Nanobody design against a BrnT family toxin

The binder covers a surface of a bacterial BrnT family toxin that combines the start of the chain, a short helical stretch, and neighboring strands and loops. The binder is a nanobody, which meets this surface with its CDR loops and part of its framework. All structures and binding effects here are computed, and only experiments could confirm them.

Target: MANLRWTWNDDKNKTNKLKHGLGFETAKLVFNDPLADSRRDPFPNEERWQTVSLAGYVIIFVVHTSPEYESENGEIIGRIISARKATKYERRAYEEGHF

Starting nanobody: QVQLVESGGGPVEAGGSLRLSCAASGRSYFSSIIAWFRQAPGKEREFLSVLVANIPAPSIADSVKGRFTMSRDPAKITVYLQMNGLKPEDTAVYYCAAYPIGDDDSDDDNDGETDWGQGTQVTVSS

Numbering runs sequentially along each chain, not by an antibody scheme. Each round makes a pair of nanobody swaps on the baseline, the best design so far, so a result can seldom be assigned to one swap.

How do F30H and V50N affect the starting design? It ranks far lower, and the swaps are dropped. In CDR1, F30 grazes target N32 and P34, while V50 in CDR2 packs against target I76. The variant has no reliable pose, but a polar asparagine plausibly makes a poor partner for isoleucine.

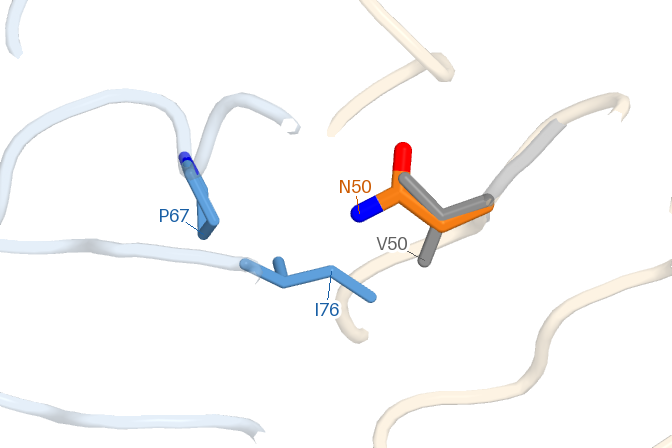
V50N is overlaid on the earlier pose near target P67 and I76, with the old side chain gray, the new one orange and target residues blue. Only one of the repeated predictions is pictured each time, with dashes for its possible hydrogen bonds; the text counts only contacts that most of the models share.

What comes of D108P and D109Y? Predicted affinity is about the same, so the baseline stays. In CDR3, proline gives the previously unengaged position 108 contacts with target E25 and K28. Tyrosine trades aspartate's contact with target R5 for packing on W8 and a hydrogen bond to D10. Binder S59 loses target E68, so gains and losses may cancel.

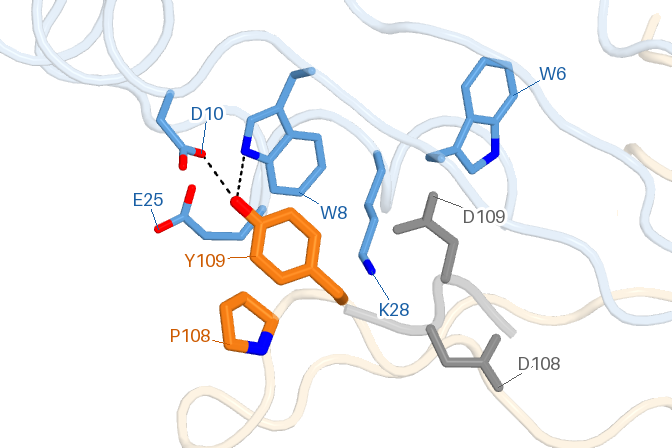
D108P and D109Y appear near target W8, D10, E25 and K28, with the old binder overlaid on the new pose.

How does the design fare with Y29L and D109E? The pair is predicted to diminish binding and is set aside. Y29 in CDR1 rests on target P34, and D109 on target R5. Leucine removes a ring that suits proline, while glutamate keeps the charge but reaches farther. Without a dependable pose, the cause stays open.

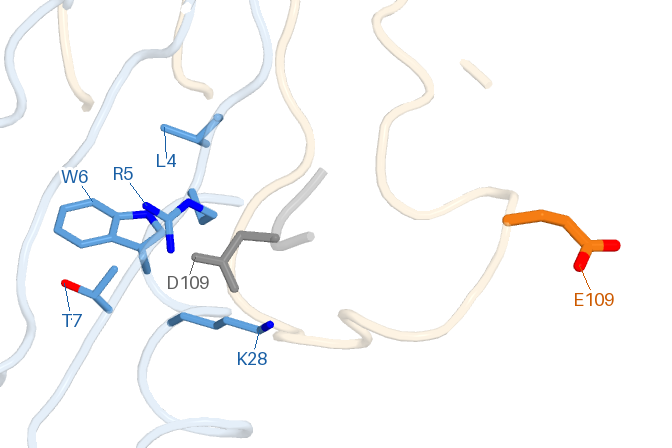
D109E is overlaid on the earlier pose near target R5 and W6.

What do Y29F and I101K do? They are expected to hurt, and no convincing pose emerges. Phenylalanine keeps the ring that meets target P34. The bigger chemical change is in CDR3, where I101 packs against target K28, L29 and N32. Lysine there might be repelled by K28, though the lost tyrosine hydroxyl could also matter.

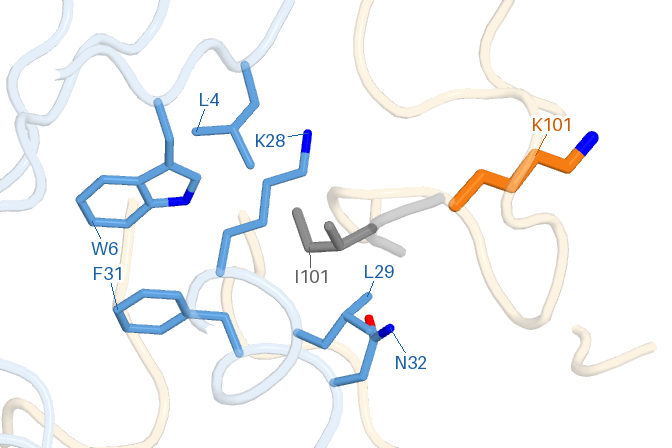
I101K is overlaid on the earlier pose near target K28, L29 and N32.

Where do S32T and I55V leave the design? It is predicted to bind far worse, with no trustworthy pose. S32 in CDR1 hydrogen-bonds to the backbone of target F31, and I55 in CDR2 lies against target S38 and W49. Threonine's extra methyl may crowd the close backbone approach, while valine shortens the CDR2 contact.

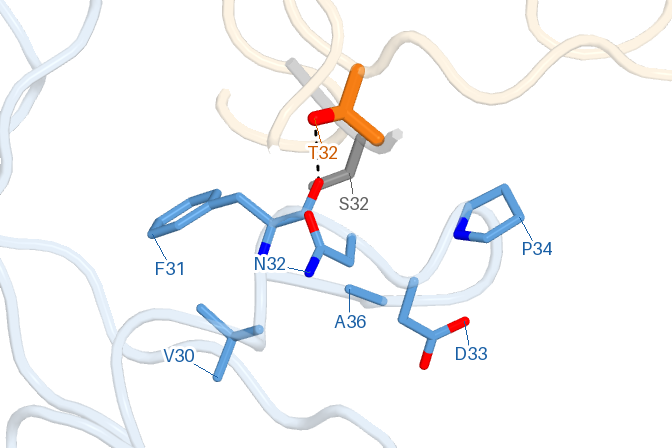
S32T is shown near target F31, N32 and P34.

What happens with S32M and A53Y? The variant ranks lower and its placement is uncertain. Methionine lacks the hydroxyl that serine offers the backbone of target F31, and tyrosine is much larger than the CDR2 alanine touching target A36. Either position may be short of room.

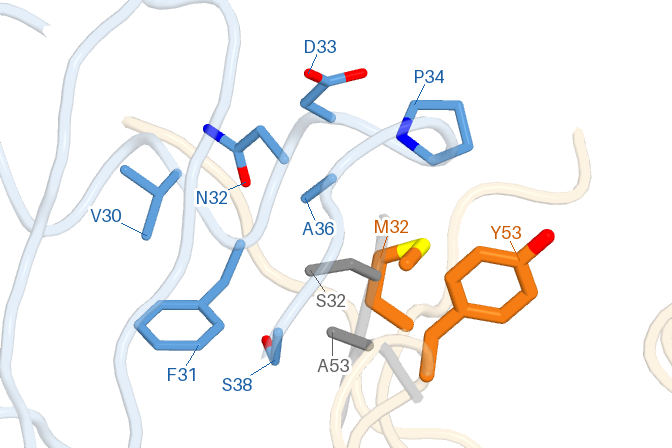
S32M and A53Y are shown near target F31, P34 and A36.

What follows from A57S and D111N? Predicted affinity is higher, and both enter the baseline. Neither original residue has a lasting target contact. S57 in CDR2 now brushes target E47, W49 and S66, a partly polar edge that could suit a hydroxyl. N111 removes a negative charge from CDR3 but remains unengaged, so contacts explain little of the gain.

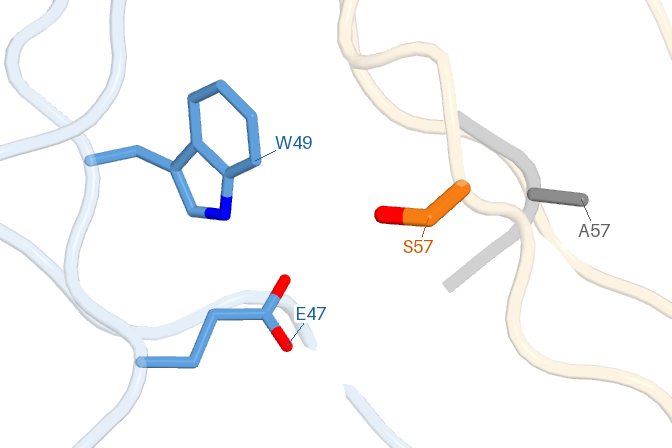
A57S is shown near target E47 and W49.

How do V52L and D105P compare with this baseline? They are predicted to boost binding and are carried forward. Like valine, L52 in CDR2 packs against target F31 and P67, and its extra carbon may fill the space better. P105, like the aspartate, makes no steady contact, but could stiffen CDR3. The gain comes even though binder K76 loses target A36 and binder D109 loses target R5 and W6.

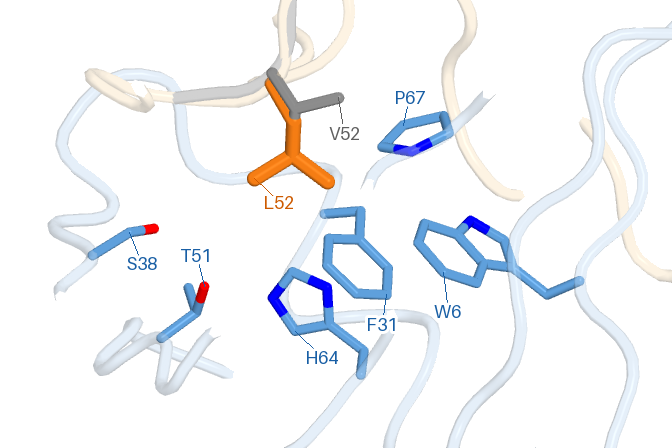
V52L is shown among target W6, F31, H64 and P67.

What is the effect of L52T and S59T? The design is predicted to bind worse, so neither is kept. The smaller, more polar T52 holds target F31 but loses P67. In CDR2, S59 packs against target E68, whereas threonine only skims S66, P67 and E68. Looser packing at either site could be responsible.

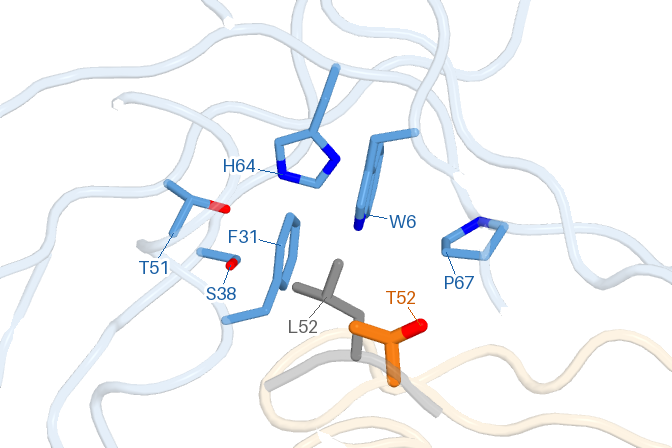
L52T is shown among target W6, F31 and P67.

How does the baseline respond to I33T and N110L? Its predicted affinity is far lower. I33 in CDR1 reaches target L4, W6 and F31, but threonine retains only L4, and neighboring S32 loses its side-chain bond to F31. In CDR3, position 110 moves from the fringe of target E25 and K28 onto L4. That new contact apparently cannot offset a weakened hydrophobic center.

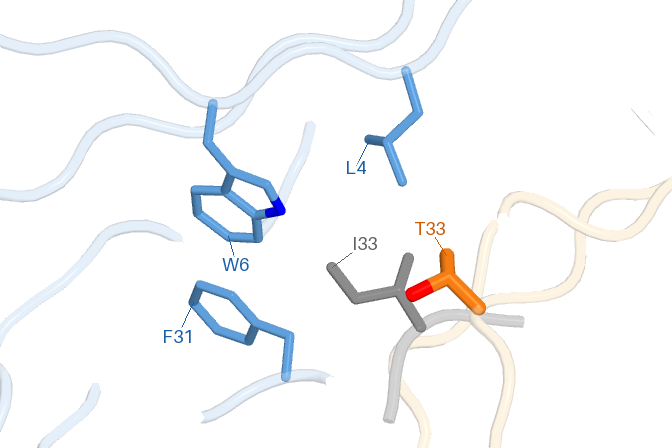
I33T is shown near target L4, W6 and F31.

What results from A35K and L52Q? They are expected to hurt badly. A35, at the end of CDR1, lies lightly against target I76, while lysine hydrogen-bonds to the backbone of target A2, and nearby contacts rearrange. Q52 still meets target F31 and P67. Putting a charge and an amide in such nonpolar surroundings probably costs more than the new bonds return.

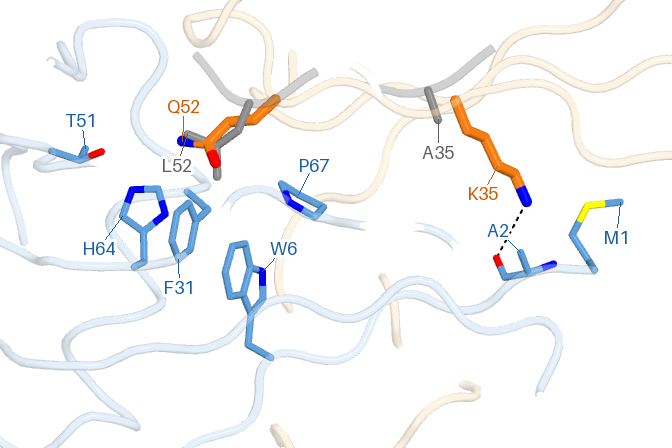
A35K and L52Q are shown near target A2, F31 and P67.

How do F30R and Y99I fare? The variant ranks far lower and has no reliable pose. F30 is only marginally in touch with target P34, but Y99 in CDR3 packs against target N3, L4 and I76 and hydrogen-bonds to the backbone of A2. Isoleucine has neither ring nor hydroxyl, making it the likelier cause.

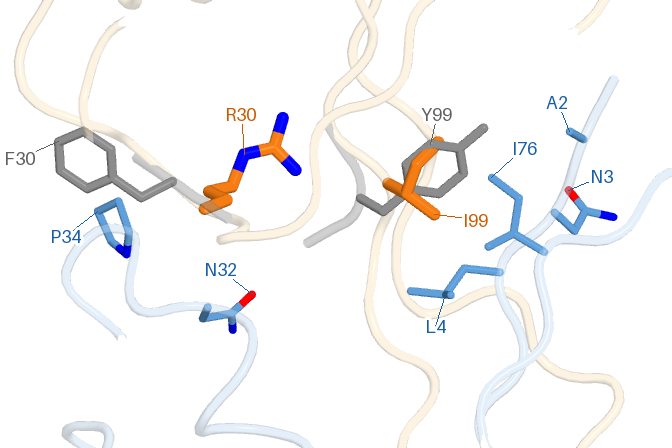
Y99I and F30R are overlaid on the earlier pose near target A2, L4, P34 and I76.

What about L52F and Y99E? Predicted affinity is much lower, and the binder cannot be placed with confidence. Phenylalanine may be too bulky for leucine's space beside target F31 and P67. Glutamate would bring a charge to where tyrosine covers target L4 and I76.

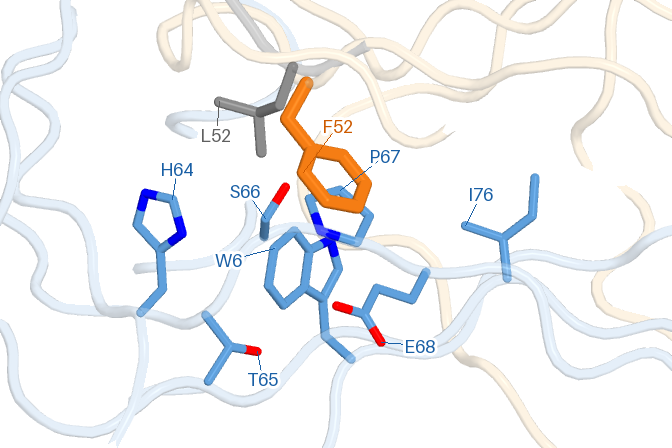
L52F is overlaid on the earlier pose near target W6, H64 and P67.

What do F30Y and G102P bring? The design is predicted to bind better and becomes the baseline. Where F30 grazes target P34, Y30 packs against target N32, a polar neighbor that may suit the added hydroxyl. Position 102 in CDR3 touches target L29 only lightly either way, so proline may act by restraining the loop.

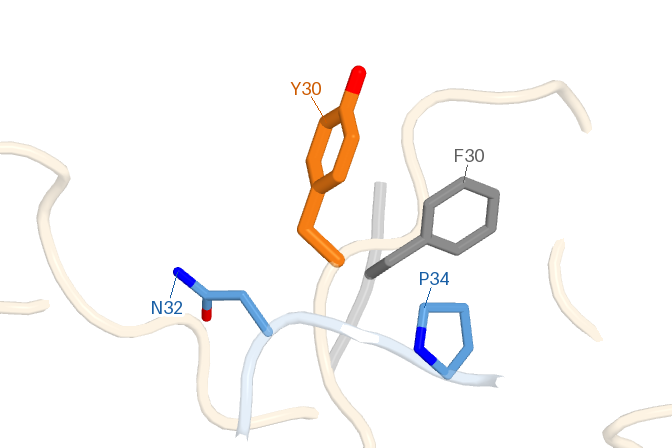
F30Y is shown near target N32 and P34.

How do L52V and P105Y turn out? They are predicted to diminish binding sharply, leaving no credible pose. In this baseline, L52 packs against target W6, F31 and P67, and P105 against target T26 and L29. Valine supports a pose in the starting design, so replacing the compact, rigid proline may account for much of the drop.

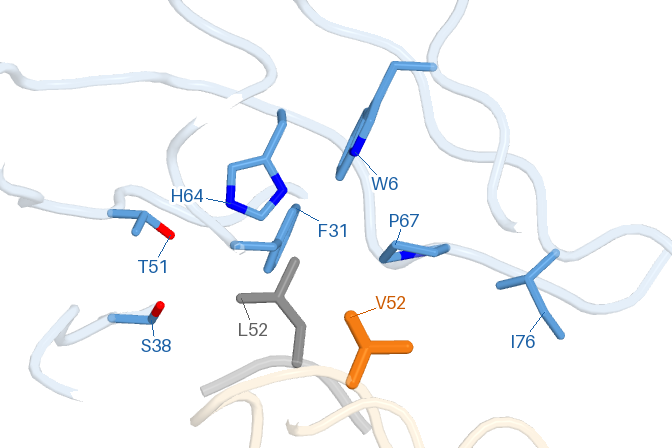
L52V is shown among target W6, F31 and P67.

What changes with N54L and D103H? The ranking is essentially level, and the baseline stands. In CDR2, leucine exchanges asparagine's hydrogen bond to target D37 for packing on F31 and A36. Position 103 in CDR3 stays peripheral, near target L29. Binder D109 regains target R5 and W6, while binder I101 loses K28 and its bond to N32, suggesting an even trade.

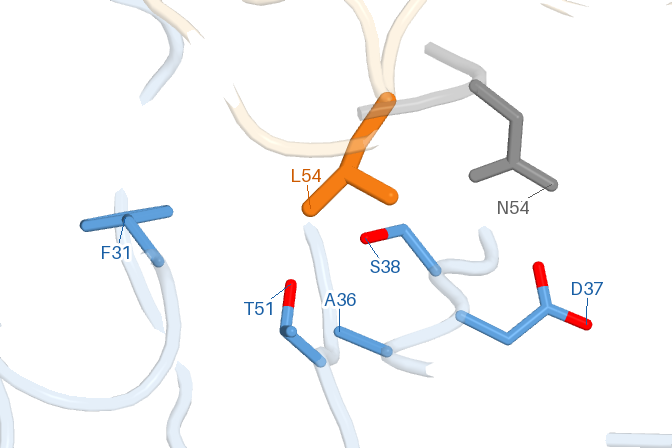
N54L is shown near target F31, A36 and D37.

What is the outcome of I55L and S57A? Predicted affinity is far lower. L55 keeps target W49 but loses S38, and A57 rests on W49, unable to make serine's hydrogen bond to target E47. The pose shifts, and binder S32 and Y99 lose bonds to the target backbone. Small changes at this edge thus seem able to unsettle distant contacts.

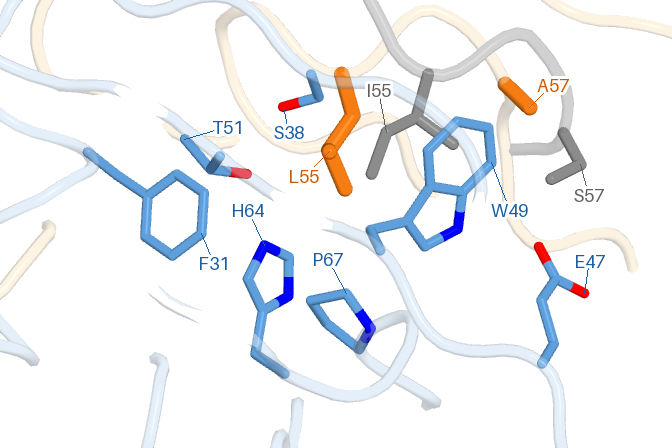
I55L and S57A are shown near target S38, E47 and W49.

How does N54L do alongside P102I? The pair is expected to hurt considerably, and the pose is unreliable. Leucine again removes the side chain that bonds to target D37, but it is tolerated alongside D103H. Suspicion therefore falls on P102I, which may loosen CDR3 or crowd target L29.

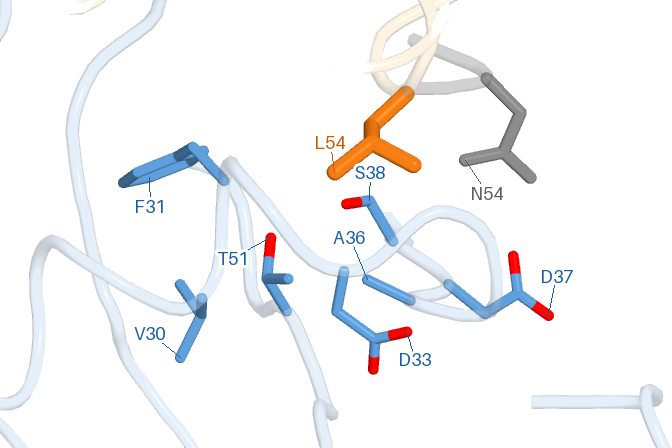
N54L is shown near target F31, A36 and D37.

What does combining I55V and D108S do? It ranks higher, and both swaps are kept. V55 holds target W49 but gives up S38, and binder S57 loses its bond to target E47. S108 just reaches target K28, where aspartate has no lasting contact. These contacts do not explain the gain. Valine's acceptance here does suggest that S32T drove the earlier loss, albeit on a different baseline.

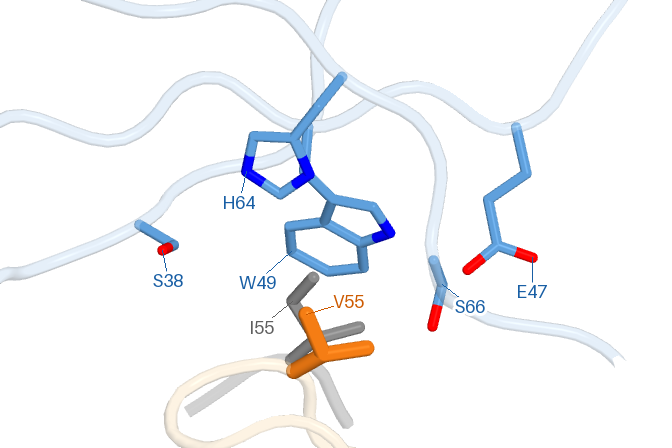
I55V is shown near target S38, E47 and W49.

This design is the best overall. It carries F30Y, V52L, I55V, A57S, G102P, D105P, D108S and D111N, ranks far higher than the start, and has a confidently predicted interface.

Final nanobody: QVQLVESGGGPVEAGGSLRLSCAASGRSYYSSIIAWFRQAPGKEREFLSVLLANVPSPSIADSVKGRFTMSRDPAKITVYLQMNGLKPEDTAVYYCAAYPIPDDPSDSDNNGETDWGQGTQVTVSS

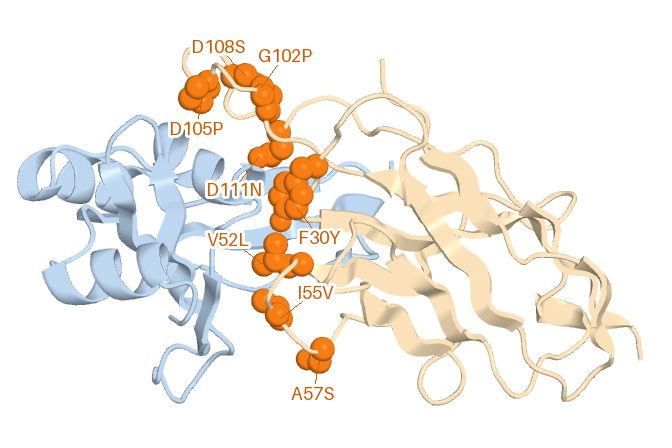
The final complex shows the target in pale blue and the binder in pale orange, with side chains that differ from the start as orange spheres.

The predictions favor a nonpolar center over target L4, W6, F31, P67 and I76, supplied by binder I33, V50 and L52. Binder Y99 adds a ring against target L4 and I76 and a hydrogen bond to the backbone of A2, while a small serine at binder position 32 bonds to the backbone of target F31. Framework F37, F47 and W116 extend the coverage over target A2, Y69 and I76.

Around that center, the favored design sets Y30 against target N32, D33 and P34, and V55 and P56 against target W49. Its CDR3 meets the target's helical stretch through I101, P105, N110 and N111, with prolines at 102 and 105 and fewer aspartates than at the start. Since every swap has a partner, these preferences remain inferences. The predictions argue against polar or charged replacements in the center, larger residues at binder position 32, an aromatic ring at 52, and giving up Y99 or the CDR3 prolines.